Recognition of a YdhG-like protein by a helical minibinder

A surface that mixes aromatic rings with charged side chains poses a double problem: a partner must shield the rings from water without burying the charges unpaired. One such site lies on a bacterial YdhG-like domain-containing protein, the target of the 74-residue minibinder described here. Every structure was a model, and the effect of each mutation on binding was computed rather than measured.

Target sequence: MPALDPRIDTYIANSAAFAQPILLHLRAVVHQACPDVAETIKWSKPFFLYQGMLCHMAAFKAHCIFGFWKGEELLAPADNKAGEAMGHFGRLTAVADLPAVDVLESYIWQAMALNAQK

Starting binder sequence: QYSPYFAENAYFFFLLIKVLKKKGREKDLERLKKAMKSEEAYKVLEELLEKYPEELEEMADIISEEEFEEWLAQ

This is the structural model for those sequences.
Amino acid sequence: MPALDPRIDTYIANSAAFAQPILLHLRAVVHQACPDVAETIKWSKPFFLYQGMLCHMAAFKAHCIFGFWKGEELLAPADNKAGEAMGHFGRLTAVADLPAVDVLESYIWQAMALNAQK
Amino acid sequence: QYSPYFAENAYFFFLLIKVLKKKGREKDLERLKKAMKSEEAYKVLEELLEKYPEELEEMADIISEEEFEEWLAQ
């Protein structure tokens, strides 16, 4: 059973119509890759926690962002298109702008491993 | 100019810059600006975000998306 924070439900419902499917998709992929993930709101944005801050998502007027707290430490897969100023994923305006689910999971697993190192 | 992964946390950098300028915290502001160009970006961001918790939450409530997007385009 995924651990869901209803404040993120509210955040998604209040976001622009284009953003809602993007945020729902990201949330689902994060829980799929990291079943133990916890949710919270920090600085008015959804955050995902796994042994520390893992990743976060946000919706703005014209785009969404999905980002990793330790993003500078992640290794880009060969097919990663996120060499742009917007980090791994750029400005998201549709689910199709995201890499395939398995690529997203690879980033999430790397970030989980970074948090688990002690 | 900036770390290519800066954009993943750009909103939080912008939020912190706004608070530091409002509070006149010039040493912290200079430190943050330097870190944004280095591999220390996350550590400095995390440290400073914990330093001004009430101010950051207040600023998050009033910051406009237009202002953030204009800052990002620079």

The target offered the rings of Trp43, Phe60 and Trp69 on loops, along with Lys42, Lys45 and His56 on strands and Glu72 on a helix. The binder met them with its first, third, fourth and fifth helices. Each mutant was made from the best design so far and compared with it.

Aspartate in place of Glu65, in the binder's fifth helix, was computed to be favorable and was carried forward. Glutamate had rested against the target's Phe60 and Lys61, hydrogen bonding to the latter's backbone. Aspartate gave up Lys61 but kept Phe60 and formed a salt bridge with the target's Lys45, suggesting that the shorter side chain placed the same charge to better effect.

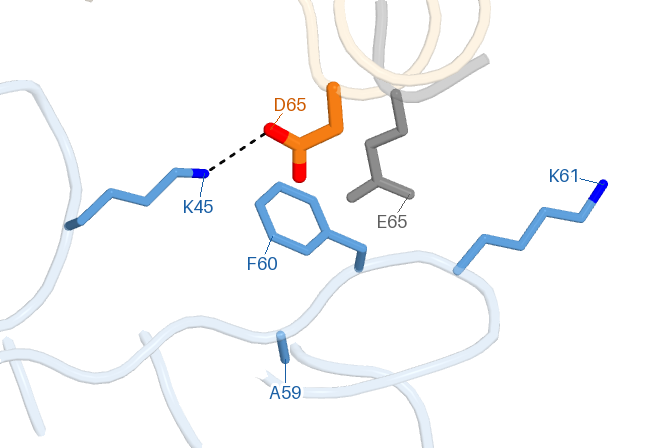
Aspartate (orange) in place of Glu65 (gray), with target residues Lys45, Phe60 and Lys61 (blue). Dashes in these pictures mark polar contacts in a single prediction; the description keeps to bonds found in a majority of the models.

Proline in place of Asp65 was computed to be unfavorable. It still lay against the target's Phe60, but had no charge to offer Lys45, and the missing salt bridge was a likely cost.

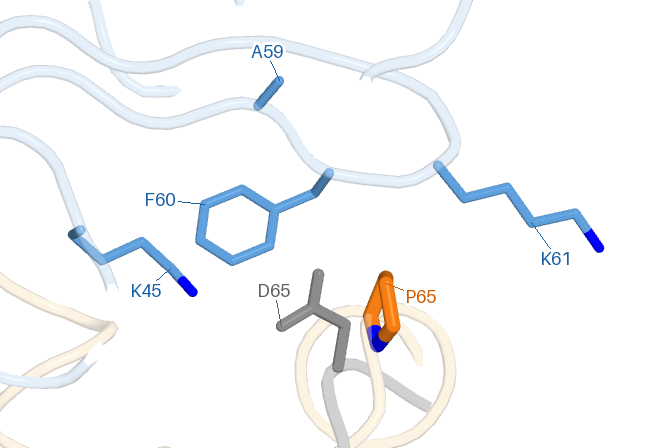
Proline in place of Asp65, with the target's Lys45, Phe60 and Lys61.

Tyrosine in place of Ala60, in the fourth helix, was computed to be strongly unfavorable. Alanine had nestled against the target's Trp43 while its backbone hydrogen bonded to Ser44. The mutant could not be placed reliably on the target, so crowding by the large ring was only an inference.

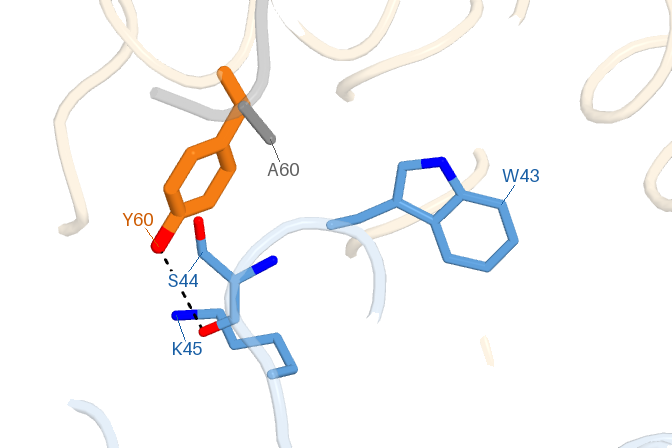
Tyrosine in place of Ala60, with the target's Trp43, Ser44 and Lys45.

With phenylalanine in place of Ala60, the computed effect was unfavorable, though less so than with tyrosine. The ring contacted the target's Trp43 and Ser44, but the backbone hydrogen bond disappeared. Both results suggested that a small residue let the helix approach this loop closely.

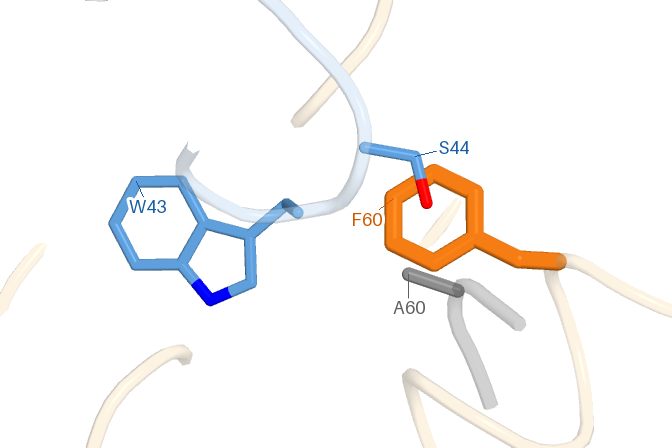
Phenylalanine in place of Ala60, with the target's Trp43 and Ser44.

In the first helix, isoleucine in place of Asn9 was computed to be highly unfavorable. Asparagine had hydrogen bonded to the target's His56, which a hydrocarbon side chain cannot do. That loss may have mattered, but no dependable model of the mutant complex emerged.

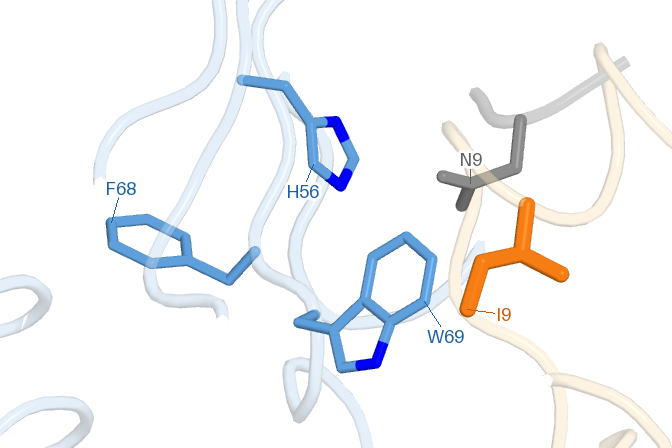
Isoleucine in place of Asn9, with the target's His56, Phe68 and Trp69.

Valine in place of the binder's Phe68, in the fifth helix, was computed to be unfavorable. Both residues met the target's Phe60, but valine presumably covered less of its ring. Farther away, the binder's Glu8 lost hydrogen bonds to the target's His88 and Gly90.

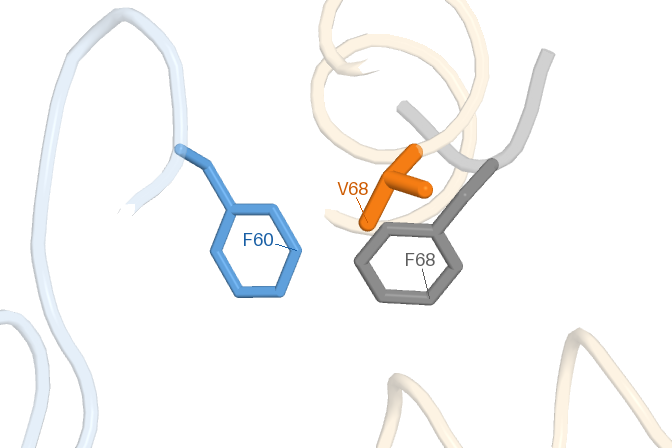
Valine in place of the binder's Phe68, with the target's Phe60.

One position along, valine in place of Glu69 was computed to be about neutral and was not retained. Glutamate had touched the target's Phe60 and hydrogen bonded to the Lys61 backbone, whereas valine only grazed His63. Hydrogen bonds rearranged elsewhere, including a new one from the binder's Asp61 to the target's Ser44, and may have offset the loss.

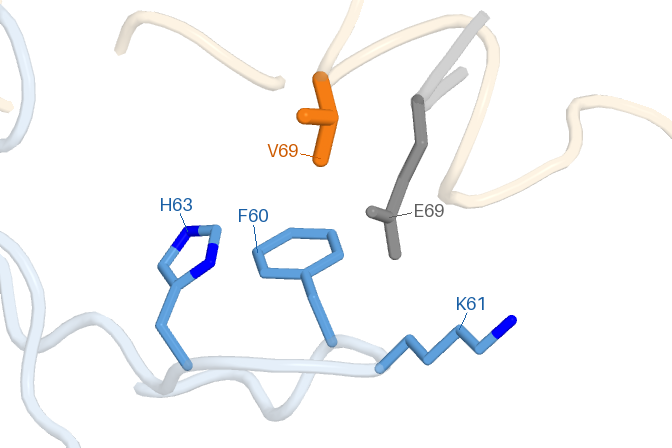
Valine in place of Glu69, with the target's Phe60, Lys61 and His63.

Valine in place of Leu45, in the third helix, made little computed difference, and leucine stayed. It had merely brushed the target's Trp69, so little seemed to be forfeited when the shorter valine made no lasting contact.

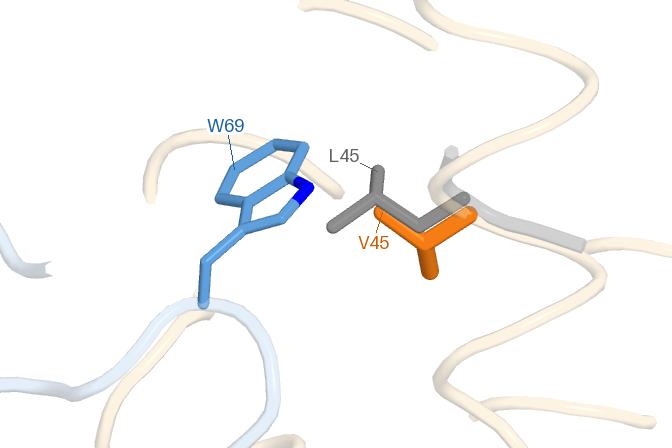
Valine in place of Leu45, with the target's Trp69.

Arginine in place of the neighboring Glu46 was computed to be favorable, and this mutant became the best design so far. Glutamate had scarcely reached the target's Trp69. Arginine lay against that ring and formed a salt bridge with the target's Glu72. Its long chain and flat, positive tip appeared well suited to a patch with an aromatic ring beside an acid.

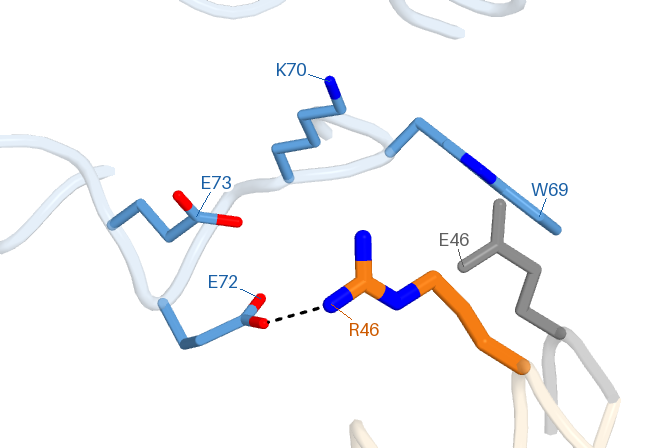
Arginine in place of Glu46, with the target's Trp69, Lys70 and Glu72.

For tyrosine in place of Glu8, in the first helix, the computed outcome was unfavorable. Glutamate had sat against the target's Gly67 and His88, hydrogen bonding to the Phe89 backbone and, through its own backbone, to His56. Tyrosine instead met the target's Gly71 and Gly87, and the binder shifted. The acid had probably helped to hold the helix in register.

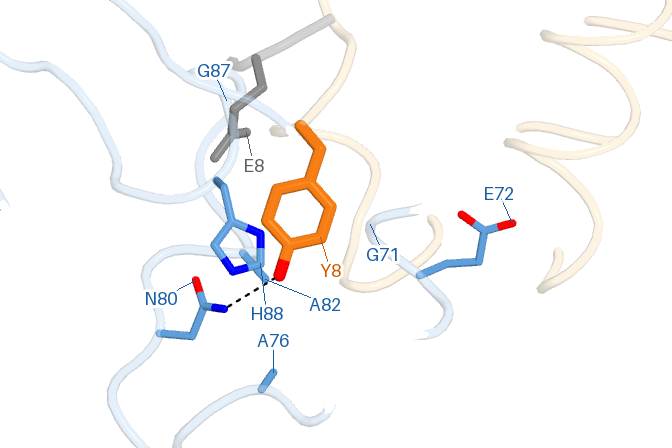
Tyrosine in place of Glu8, with the target's Gly71, Gly87 and His88.

Aspartate in place of Glu57, in the fourth helix, was computed to be unfavorable. Glutamate had formed a salt bridge with the target's Lys42 while lying along Trp43 and hydrogen bonding to its backbone. Aspartate kept only a faint contact with Trp43. Although the charge was unchanged, the side chain was apparently too short.

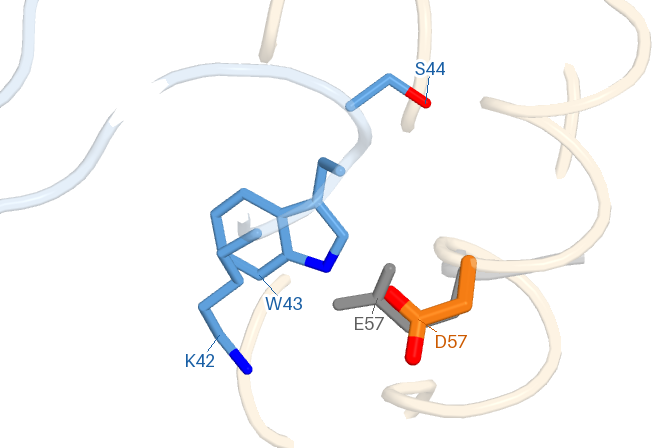
Aspartate in place of Glu57, with the target's Lys42, Trp43 and Ser44.

The mutant with leucine in place of Asp65 was computed to be unfavorable. Like proline, leucine preserved contact with the target's Phe60 but lost the salt bridge to Lys45. Extra nonpolar surface seemed a poor exchange for the ion pair.

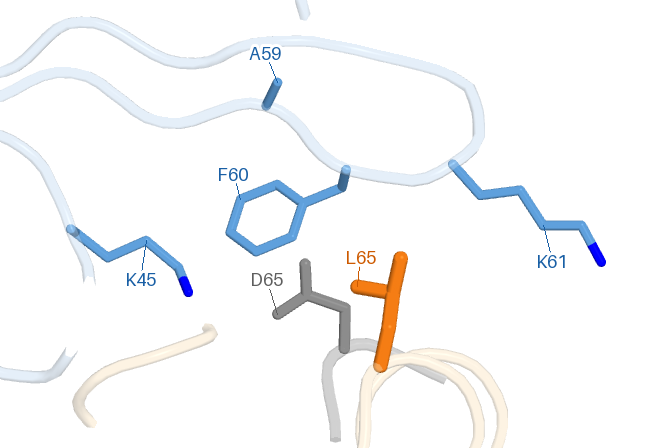
Leucine in place of Asp65, with the target's Lys45, Phe60 and Lys61.

Proline in place of Tyr11, in the first helix, was computed to be favorable and was kept. Tyrosine had leaned on the target's Lys45 and Phe60 and hydrogen bonded to the Trp43 backbone. Proline settled against Phe60 and Ile65 of the target. It usually strains a helix, having no amide hydrogen to donate, but here the fit of its compact ring against nonpolar neighbors may have outweighed that cost.

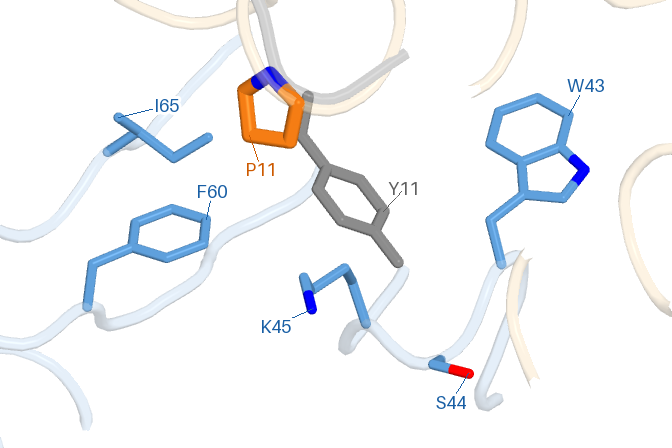
Proline in place of Tyr11, with the target's Trp43, Lys45, Phe60 and Ile65.

Glycine in place of Tyr42, in the third helix, was computed to be favorable and joined the best design so far. Tyrosine had contacted the target's Gly71 and Glu72 and hydrogen bonded to its Phe68 backbone, while glycine hardly reached Glu72. These local losses did not explain the result. Removing the ring may have let the first helix seat better, since the binder's Tyr5 and Asn9 regained hydrogen bonds to the target's Trp69 backbone and His56, respectively.

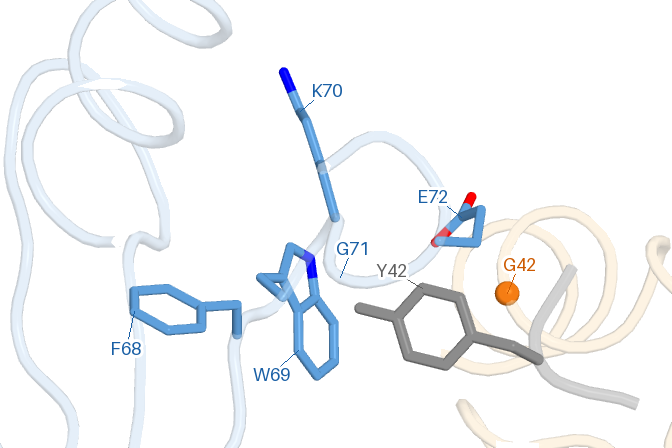
Glycine in place of Tyr42, with the target's Phe68, Gly71 and Glu72.

Glutamine in place of Glu69 was computed to be unfavorable. Contact with the target's Phe60 became marginal, and the binder's Asp65 lost its salt bridge to the target's Lys45. Because valine had been tolerated here in an earlier design, this indirect loss was a more plausible cause than a strict need for charge.

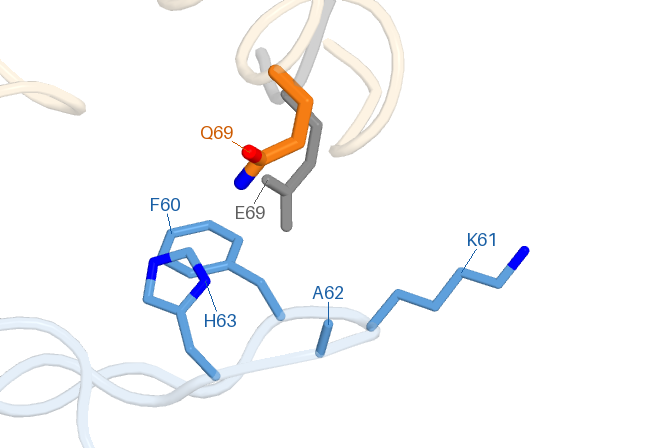
Glutamine in place of Glu69, with the target's Phe60, Lys61 and His63.

Valine in place of Glu57 had a strongly unfavorable computed effect. No trustworthy arrangement of the complex was obtained, but a short, nonpolar side chain could have reproduced neither the salt bridge to the target's Lys42 nor the hydrogen bond to the Trp43 backbone.

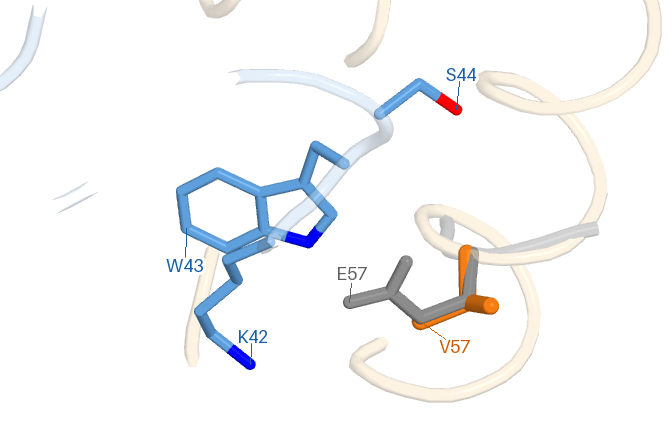
Valine in place of Glu57, laid onto the earlier design's pose, with the target's Lys42, Trp43 and Ser44.

Threonine in place of Asp65 was computed to be unfavorable. Where aspartate had engaged the target's Lys45 and Phe60, threonine made no persistent contact. A small polar group was apparently no substitute for the carboxylate.

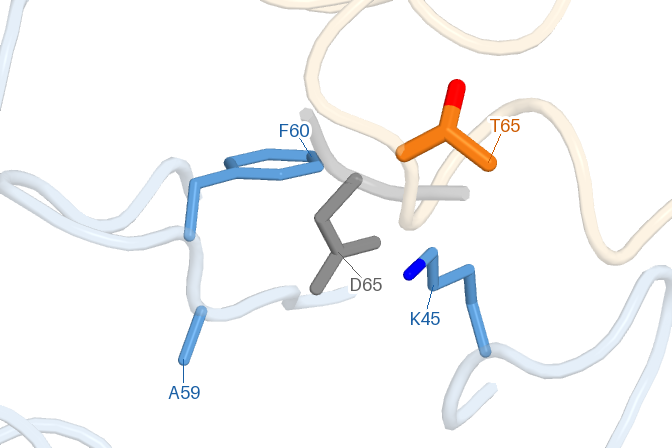
Threonine in place of Asp65, with the target's Lys45, Ala59 and Phe60.

At the start of the first helix, glutamine in place of Pro4 was computed to be roughly neutral and was not adopted. Proline had rested on the target's Ala85, whereas glutamine reached Met86 and Gly87 and hydrogen bonded to the Met86 backbone. The binder's Glu8 meanwhile lost its hydrogen bond to the target's Phe89 backbone, perhaps cancelling the gain.

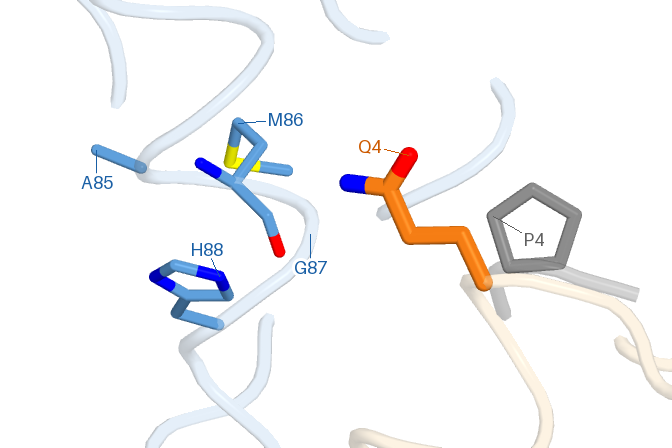
Glutamine in place of Pro4, with the target's Ala85, Met86 and Gly87.

Arginine in place of Glu57 was computed to be very unfavorable. It kept none of glutamate's contacts with the target's Lys42 and Trp43, and the binder's Asp61 lost its hydrogen bond to the target's Ser44. Reversing the charge probably turned attraction to Lys42 into repulsion. Together with aspartate and valine, this mutant implied a need for both negative charge and reach.

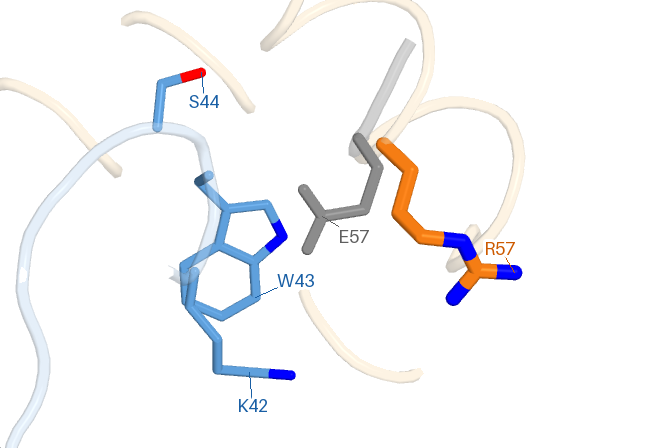
Arginine in place of Glu57, with the target's Lys42, Trp43 and Ser44.

The best design overall combined Pro11, Gly42, Arg46 and Asp65, and was computed to be far more favorable than the starting binder.

Final binder sequence: QYSPYFAENAPFFFLLIKVLKKKGREKDLERLKKAMKSEEAGKVLRELLEKYPEELEEMADIISDEEFEEWLAQ

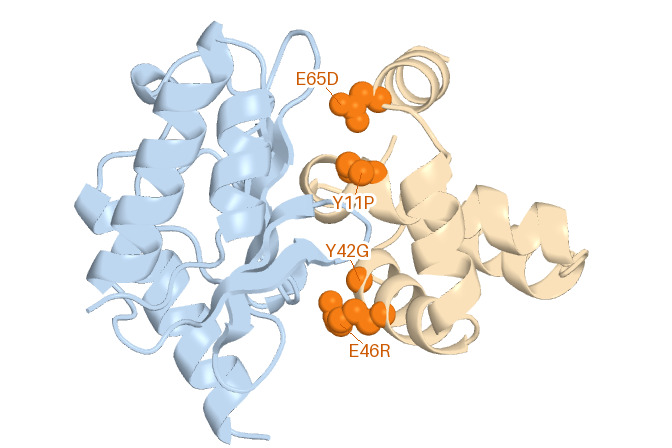
The final complex, with the target in pale blue, the binder in pale orange and the side chains that differ from the start as orange spheres.

Above all, the predictions favored binder side chains that lay against a target ring while pairing with a nearby charge. Glu57 did so with Trp43 and Lys42, Asp65 with Phe60 and Lys45, and Arg46 with Trp69 and Glu72. Length counted as well as sign, with the longer acid preferred at position 57 and the shorter at 65. In the first helix, the predictions favored polar Glu8 and Asn9, facing the target's histidines, and in the fifth an aromatic ring at 68, with glutamate retained at 69. The binder's Phe12, Leu15 and Leu49 also covered the target's Trp43, although they were never varied.

Elsewhere the predictions favored compact residues: proline over tyrosine at binder position 11, glycine over tyrosine at 42, and alanine at 60. Positions 4 and 45 tolerated the substitutions tried. The changes predicted to be best avoided were an aromatic ring at 8 or 60, a branched hydrocarbon at 9, a small side chain at 68, an uncharged residue at 65, and any shortening, neutralizing or reversal of the acid at 57.